# Fitting a minibinder to a BolA family transcriptional regulator

The starting design is a 66-residue minibinder that rests a helix, a loop and part of a sheet against a BolA family transcriptional regulator from Pseudomonadota.

Target: MRDLMAQRLQPLDLQVYDFRDDSHLHAGHAGNKGGGHYAILLVSEQFVGVSRLQRQRVVQDLLADLFADKKIHALSIVAKTPDEYFA

Starting design: MEIKYEKKTYNEKENIDLLEKLLDKASSVQKEPIKGILAFYFEYDGLEWFMLVDKDNFTLYIPIKQ

A model of the two together, with the target as the first chain:
């Protein structure tokens, strides 16, 4: 999963990509249908001037097939500019 | 046991601060192929809330406590 998401996220030209599998913390949650629970931290200049909502849209659109194929059940996304992350 | 929800719909621009705070807590969830609509869940007060975000509005699904 880490490498598959990294491949899908290549258009963002990430300065930072951090991946965590949190599936063990969420076992038995309602609506869990076998997909994993993941958290990603993304840092890119491409987020400069981009609203928090639009950052979510951009990232989810790049990962759309992973959601559609039910490989991801839930994904926590933290998307920051370099100035926001390194400041 | 069936969980019941209260729905509240907000205009995004008028409630941008609330929306951004909720997005900080949220995880994206599996969604059916409805383009332009984002689905999120987050945990608050020990219960799971859901949020649908479209172009102009967002709708909270607030679990009703007994």
């Amino acid at each position: 999963m880490r490498d598959l998401m990294a491949q899908r996220l290549q258009p963002l030209d990430l300065q930072v990509y951090d991946f965590r599998d949190d599936s063990h913390l969420h076992a038995g949650h309602a609506g869990n249908k076998g997909g994993g629970h993941y958290a990603i931290l993304l840092v890119s200049e491409q987020f400069v001037g981009v609203s928090r909502l639009q950052r979510q849209r951009v990232v989810q659109d790049l990962l759309a097939d992973l959601f559609a194929d039910k490989k991801i059940h839930a994904l926590s996304i933290v998307a920051k500019t370099p100035d926001e992350y390194f400041a | 046991m069936e969980i019941k929800y209260e729905k509240k719909t907000y205009n995004e621009k008028e409630n941008i601060d609330l929306l951004e705070k909720l997005l900080d807590k949220a995880s994206s969830v599996q969604k059916e192929p409805i383009k332009g609509i984002l689905a999120f869940y987050f945990e608050y007060d020990g219960l799971e809330w859901f949020m649908l975000v479209d172009k102009d509005n967002f709708t909270l699904y607030i679990p009703i406590k007994q």

The binder's helix meets target R52 and L53, with a salt bridge from binder D24 to target R52. The following loop pairs its backbone with target H73 and L75, while the strands reach target H29, L53, Q56, R57 and A74. All structures and outcomes here are computed, so read them as plausible predictions rather than measurements.

## Across the helix, loop and sheet

The first mutant combines E20T, A26S, S27A and L38A. Binder E20 and L38 lie against target R52 and R57 respectively, while A26 and S27 skim the target strand around S76. It is inferior to the start by the score and cannot be placed reliably. Shortening L38 may remove useful packing, but that effect is not isolated.

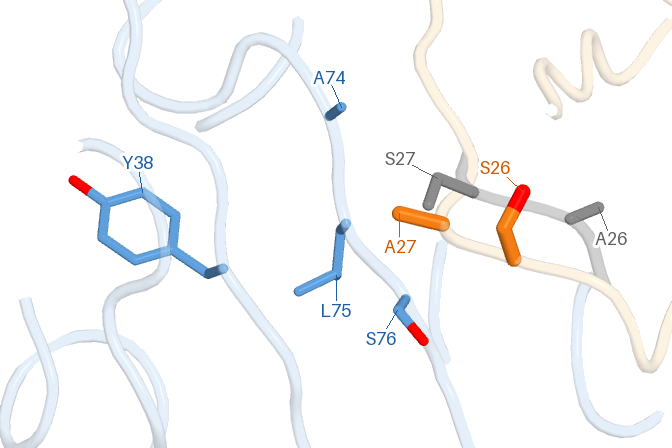
S27A and A26S, overlaid on the earlier pose near target A74, L75 and S76, with old side chains gray, new ones orange and target residues blue. In every panel, a dashed line is a polar contact in that particular model; the discussion ignores those that don't recur across predictions.

Next come E12Y, F40V, Y41P and E48I. Binder E12 grazes target L53, F40 and Y41 lean on target Q56 and A74, and E48 hydrogen-bonds to target H29. By the score, this mutant is inferior. Its binding mode is uncertain; proline lacks a backbone NH and could disturb the binder's strand.

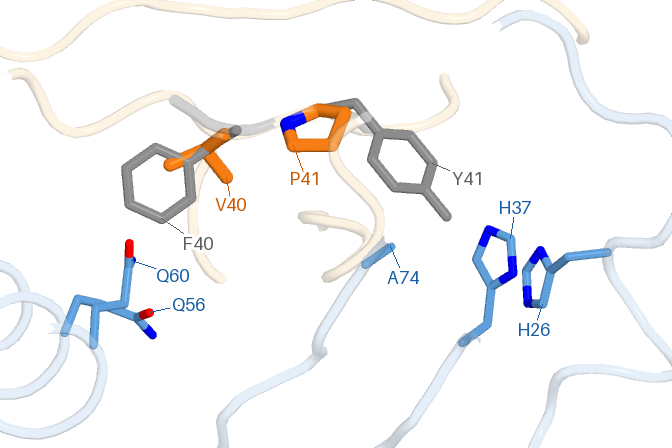
F40V and Y41P, overlaid on the earlier pose near target H37, Q56 and A74.

E20W and S28T alter the binder's contact with target R52 and a serine that touches target F67 and hydrogen-bonds to target Q60 and the L75 backbone. The pair scores as inferior. No dependable pose emerges to show which substitution is responsible.

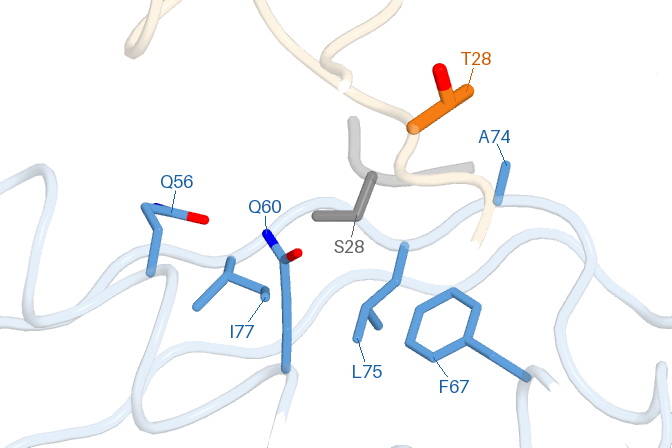
S28T among target Q56, Q60, F67 and L75.

G36E and L38V both concern target R57, which hydrogen-bonds to the glycine's backbone and touches the leucine. The result is inferior by the score, with no convincing placement. Glycine may permit a loop shape that glutamate resists, or valine may reach too little of the arginine.

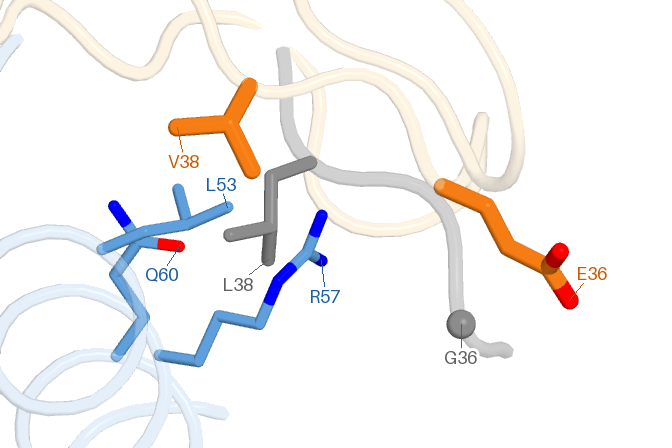
L38V and G36E beside target L53, R57 and Q60.

In L19D, E20R, E48H and K55G, the first three positions originally brush target L53, rest on target R52 and hydrogen-bond to target H29; binder K55 has no regular partner. The score rates this mutant inferior, leaving the start as the running best. The pose is unresolved, though an arginine facing target R52 could be repelled.

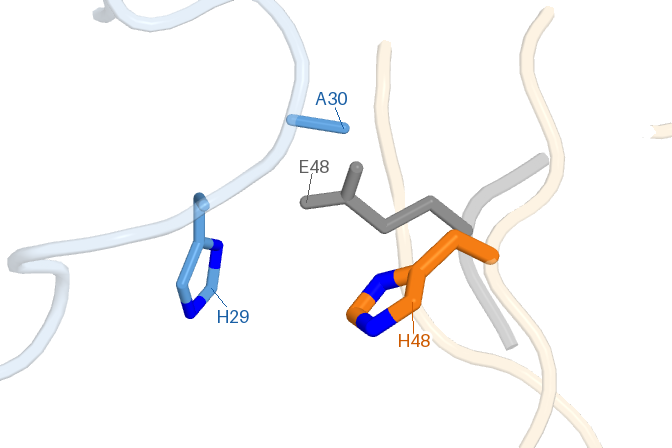
E48H, overlaid on the earlier pose near target H29 and A30.

## The loop and the contacts with target arginines

V29L, Q30K, K31P and E32P rewrite the binder's loop. V29 lightly touches target F67, H73 and A74, Q30 meets target K70 and the H73 backbone, and the other two lack steady contacts. This mutant is superior by the score, and all four substitutions carry forward. Binder L29 now sits on target A74, and K30 on target F67. Leucine and the lysine's hydrocarbon stem plausibly suit these nonpolar partners, while the prolines may stiffen the loop.

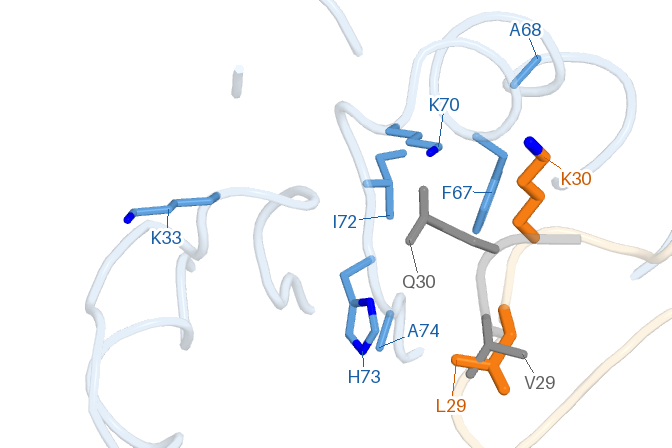
V29L and Q30K near target F67, K70, H73 and A74.

I37K and L38M change a binder residue with no stable partner and its neighbor on target R57. Against the running best, they are inferior by the score. Binder M38 spreads over target L53, Q56, R57 and Q60, and the K37 backbone bonds to target Q60. However, the backbone bond to target L75 passes from binder S28 to L29, a slip that may outweigh the added contacts.

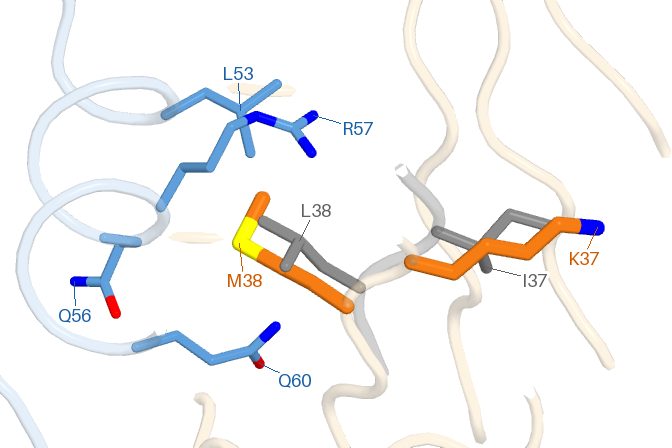
L38M and I37K with target L53, Q56, R57 and Q60.

E12D and E20F replace glutamates that graze target L53 and lie against target R52. This mutant proves inferior by the score. Binder F20 still meets the arginine, but D12 has no lasting contact and S28 loses target F67. Removing a negative charge beside target R52 is one possible cost.

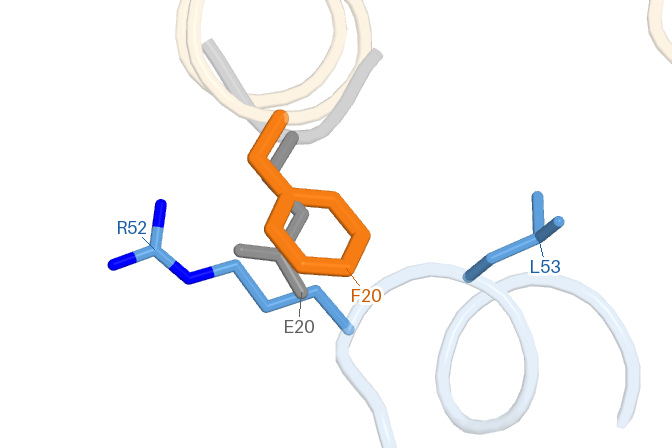
E20F beside target R52 and L53.

E20D and S28H shorten the acid on target R52 and enlarge the serine, which at this stage hydrogen-bonds to target Q56 and Q60. The pair is superior by the score and joins the running best. Binder D20 stays on target R52, now accompanied by binder L23. H28 keeps the bonds to target Q56 and the L75 backbone while nestling among target Q56, Q60, F67 and I77. Fuller occupation of that pocket probably helps, although D20 may contribute too.

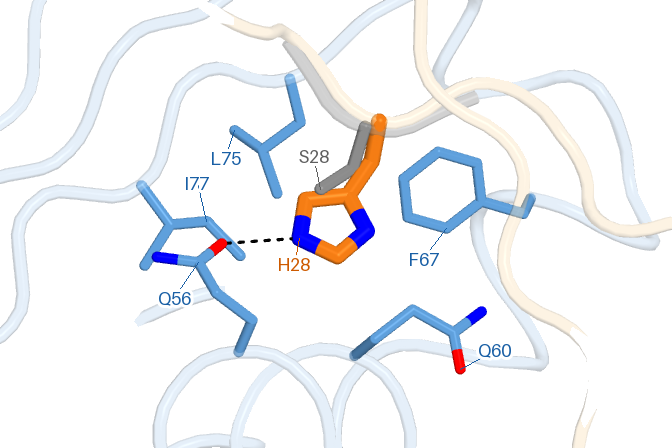
S28H among target Q56, Q60, F67, L75 and I77.

## Around target F67 and the neighboring strand

The next mutant carries L23M, S27L, H28T and Y41F. Binder L23 covers target R52 and L53, S27 skims the target strand, H28 fills the pocket, and Y41 meets target A74. It is far inferior by the score. Binder M23 retains its partners, but T28 moves to target A74, L29 takes over the bond to target L75, and F41 disengages. The vacated pocket and slipped pairing are likely contributors.

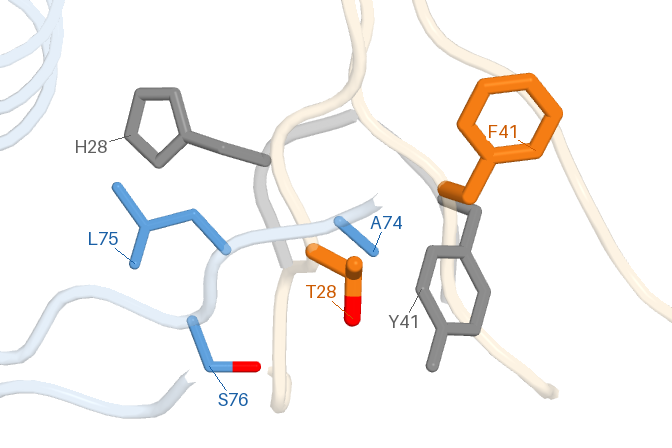
H28T and Y41F near target A74, L75 and S76, with the old binder overlaid on the new pose.

S27I, H28V, L29V and K30Y replace the pocket histidine, its two lightly engaged neighbors and the lysine on target F67. The score marks this combination as inferior. Binder V28 keeps the backbone pairing but loses target Q56, while I27 meets target A74 and Y30 meets target A64 and F67. The whole binder shifts and its D24 salt bridge breaks, which may cancel any local benefit.

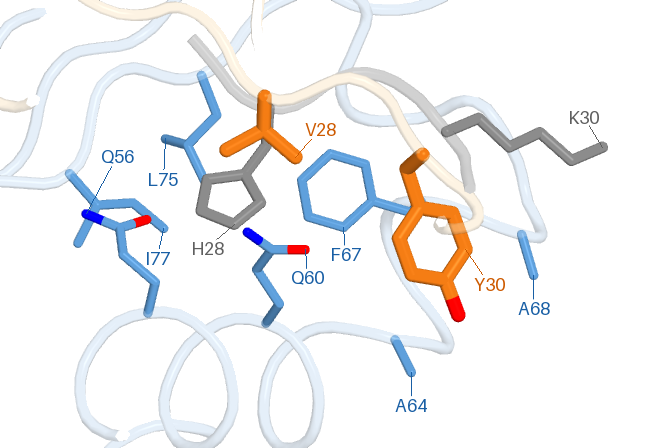
H28V and K30Y near target Q60, A64, F67 and I77.

K30N and D54W change the binder's contact with target F67 and a residue whose backbone bonds to target R57. Together they score as inferior. Binder N30 stays against target F67 and adds a hydrogen bond to its backbone, whereas W54 finds no consistent partner. The lost arginine contact may matter more than the new bond.

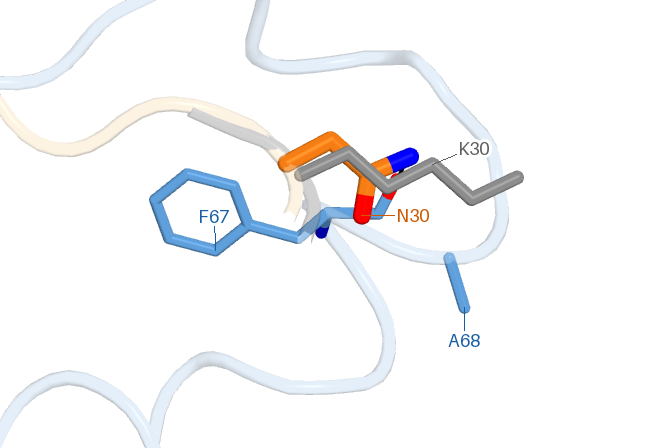
K30N beside target F67 and A68.

With K30F and P31H, the binder exchanges the same lysine and a proline that brushes target Q60 and F67. By the score, the mutant is inferior by a wide margin. F30 makes only glancing contacts, H31 makes no steady ones, and H28 loses target F67, I77 and the bond to target Q56. This suggests that binder positions 30 and 31 help seat the pocket residue.

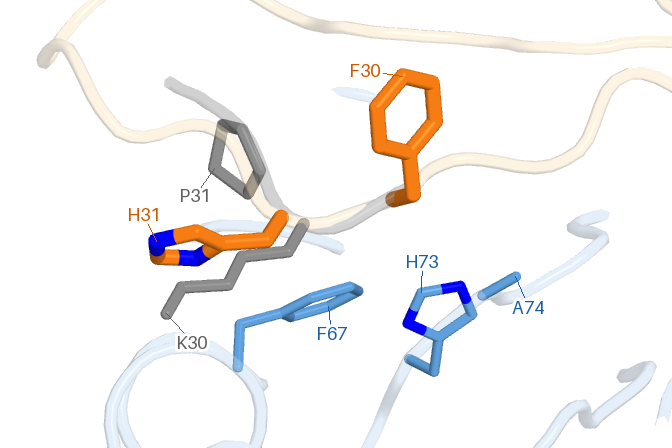
K30F and P31H near target F67, H73 and A74, with the old binder overlaid on the new pose.

## The pocket and its flanks

E12L and H28I put hydrocarbon side chains in place of the glutamate grazing target L53 and the pocket histidine. Superior by the score, this mutant becomes the running best. Binder I28 presses against target Q56, Q60 and L75 and preserves the backbone pairing. Binder L29 regains target A74 and bonds through its backbone to target Q60, which binder P31 also contacts. Since L12 remains peripheral, a better-seated loop is the likelier explanation, though neither substitution is tested alone.

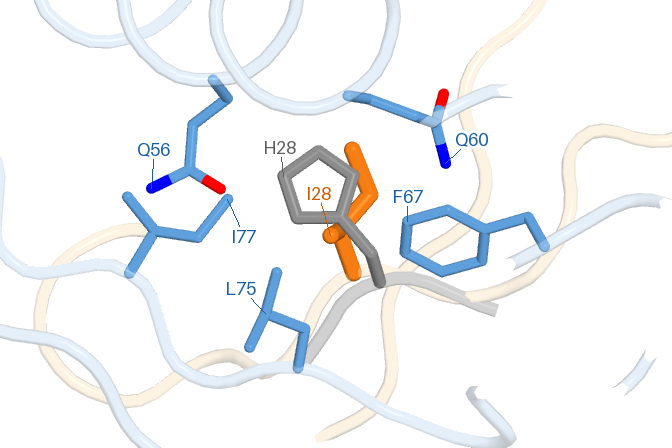
H28I among target Q56, Q60, F67, L75 and I77.

D20E, S27L, L29V and Y41F follow. Binder D20 rests on target R52, S27 skims the target strand, L29 engages target Q60 and A74, and Y41 touches target A74 and now hydrogen-bonds to target H37. The outcome is far inferior by the score. The pose moves, binder V29 takes the target L75 pairing from I28, and E20 and L27 make only faint contact. Binder F41 detaches again, suggesting that the tyrosine hydroxyl matters.

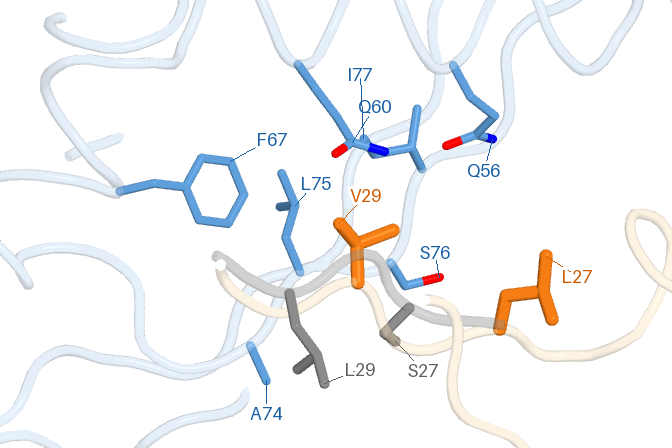
L29V and S27L near target Q60, F67, L75 and S76.

L23M and L38M swap the leucine on target R52 and L53 and the one on target R57. This mutant scores as far inferior. Both methionines keep those partners, M38 adds target Q56 and binder S27 gains target A74, but binder L29 loses its bond to target Q60. Methionine's flexibility may be costly, yet the contacts do not explain so large a drop.

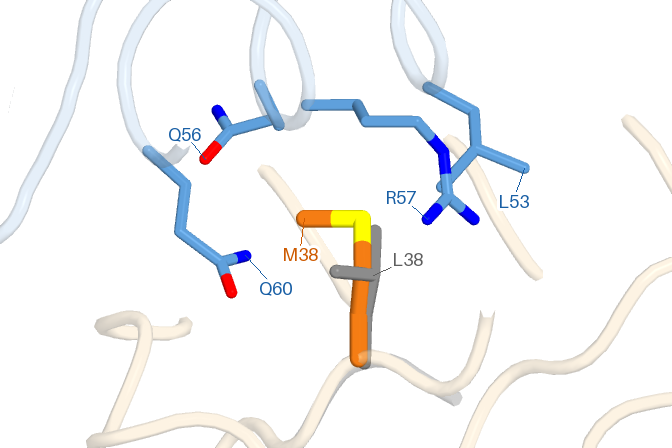
L38M with target L53, Q56, R57 and Q60.

## The whole interface

The overall best is the E12L and H28I mutant, which inherits E20D, V29L, Q30K, K31P and E32P. It is far superior to the start by the score, and its interface is predicted with confidence.

Final design: MEIKYEKKTYNLKENIDLLDKLLDKASILKPPPIKGILAFYFEYDGLEWFMLVDKDNFTLYIPIKQ

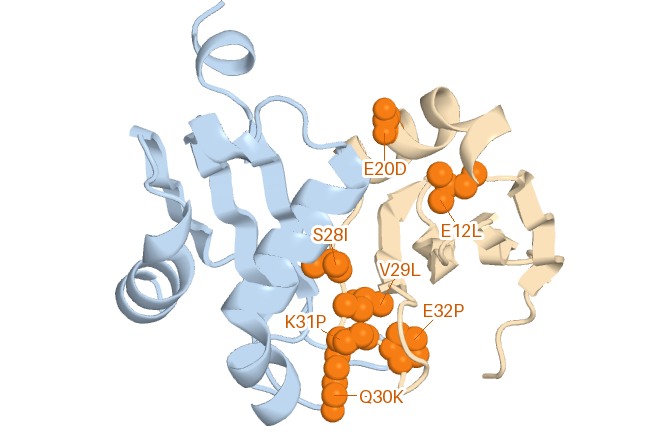
The final complex, with the target pale blue, the binder pale orange and side chains that differ from the start as orange spheres.

The predictions favor a binder loop whose position 28 pairs with the target L75 backbone and fills the adjacent pocket, with isoleucine or histidine, followed by L29, K30 and two prolines. On the helix, they favor acids at binder positions 20 and 24 facing target R52, and leucines at 19 and 23 over target L53. In and around the sheet, they favor keeping G36 and L38 at target R57, nonpolar F40 and V53 on target L53, and Y41 at target H37.

Because substitutions always come in groups, the cautions are tentative. Avoid replacing binder L38, removing the Y41 hydroxyl, placing threonine or valine at 28, or putting an aromatic ring at 30. Be especially wary of extra contacts that accompany a slipped loop pairing or a broken salt bridge.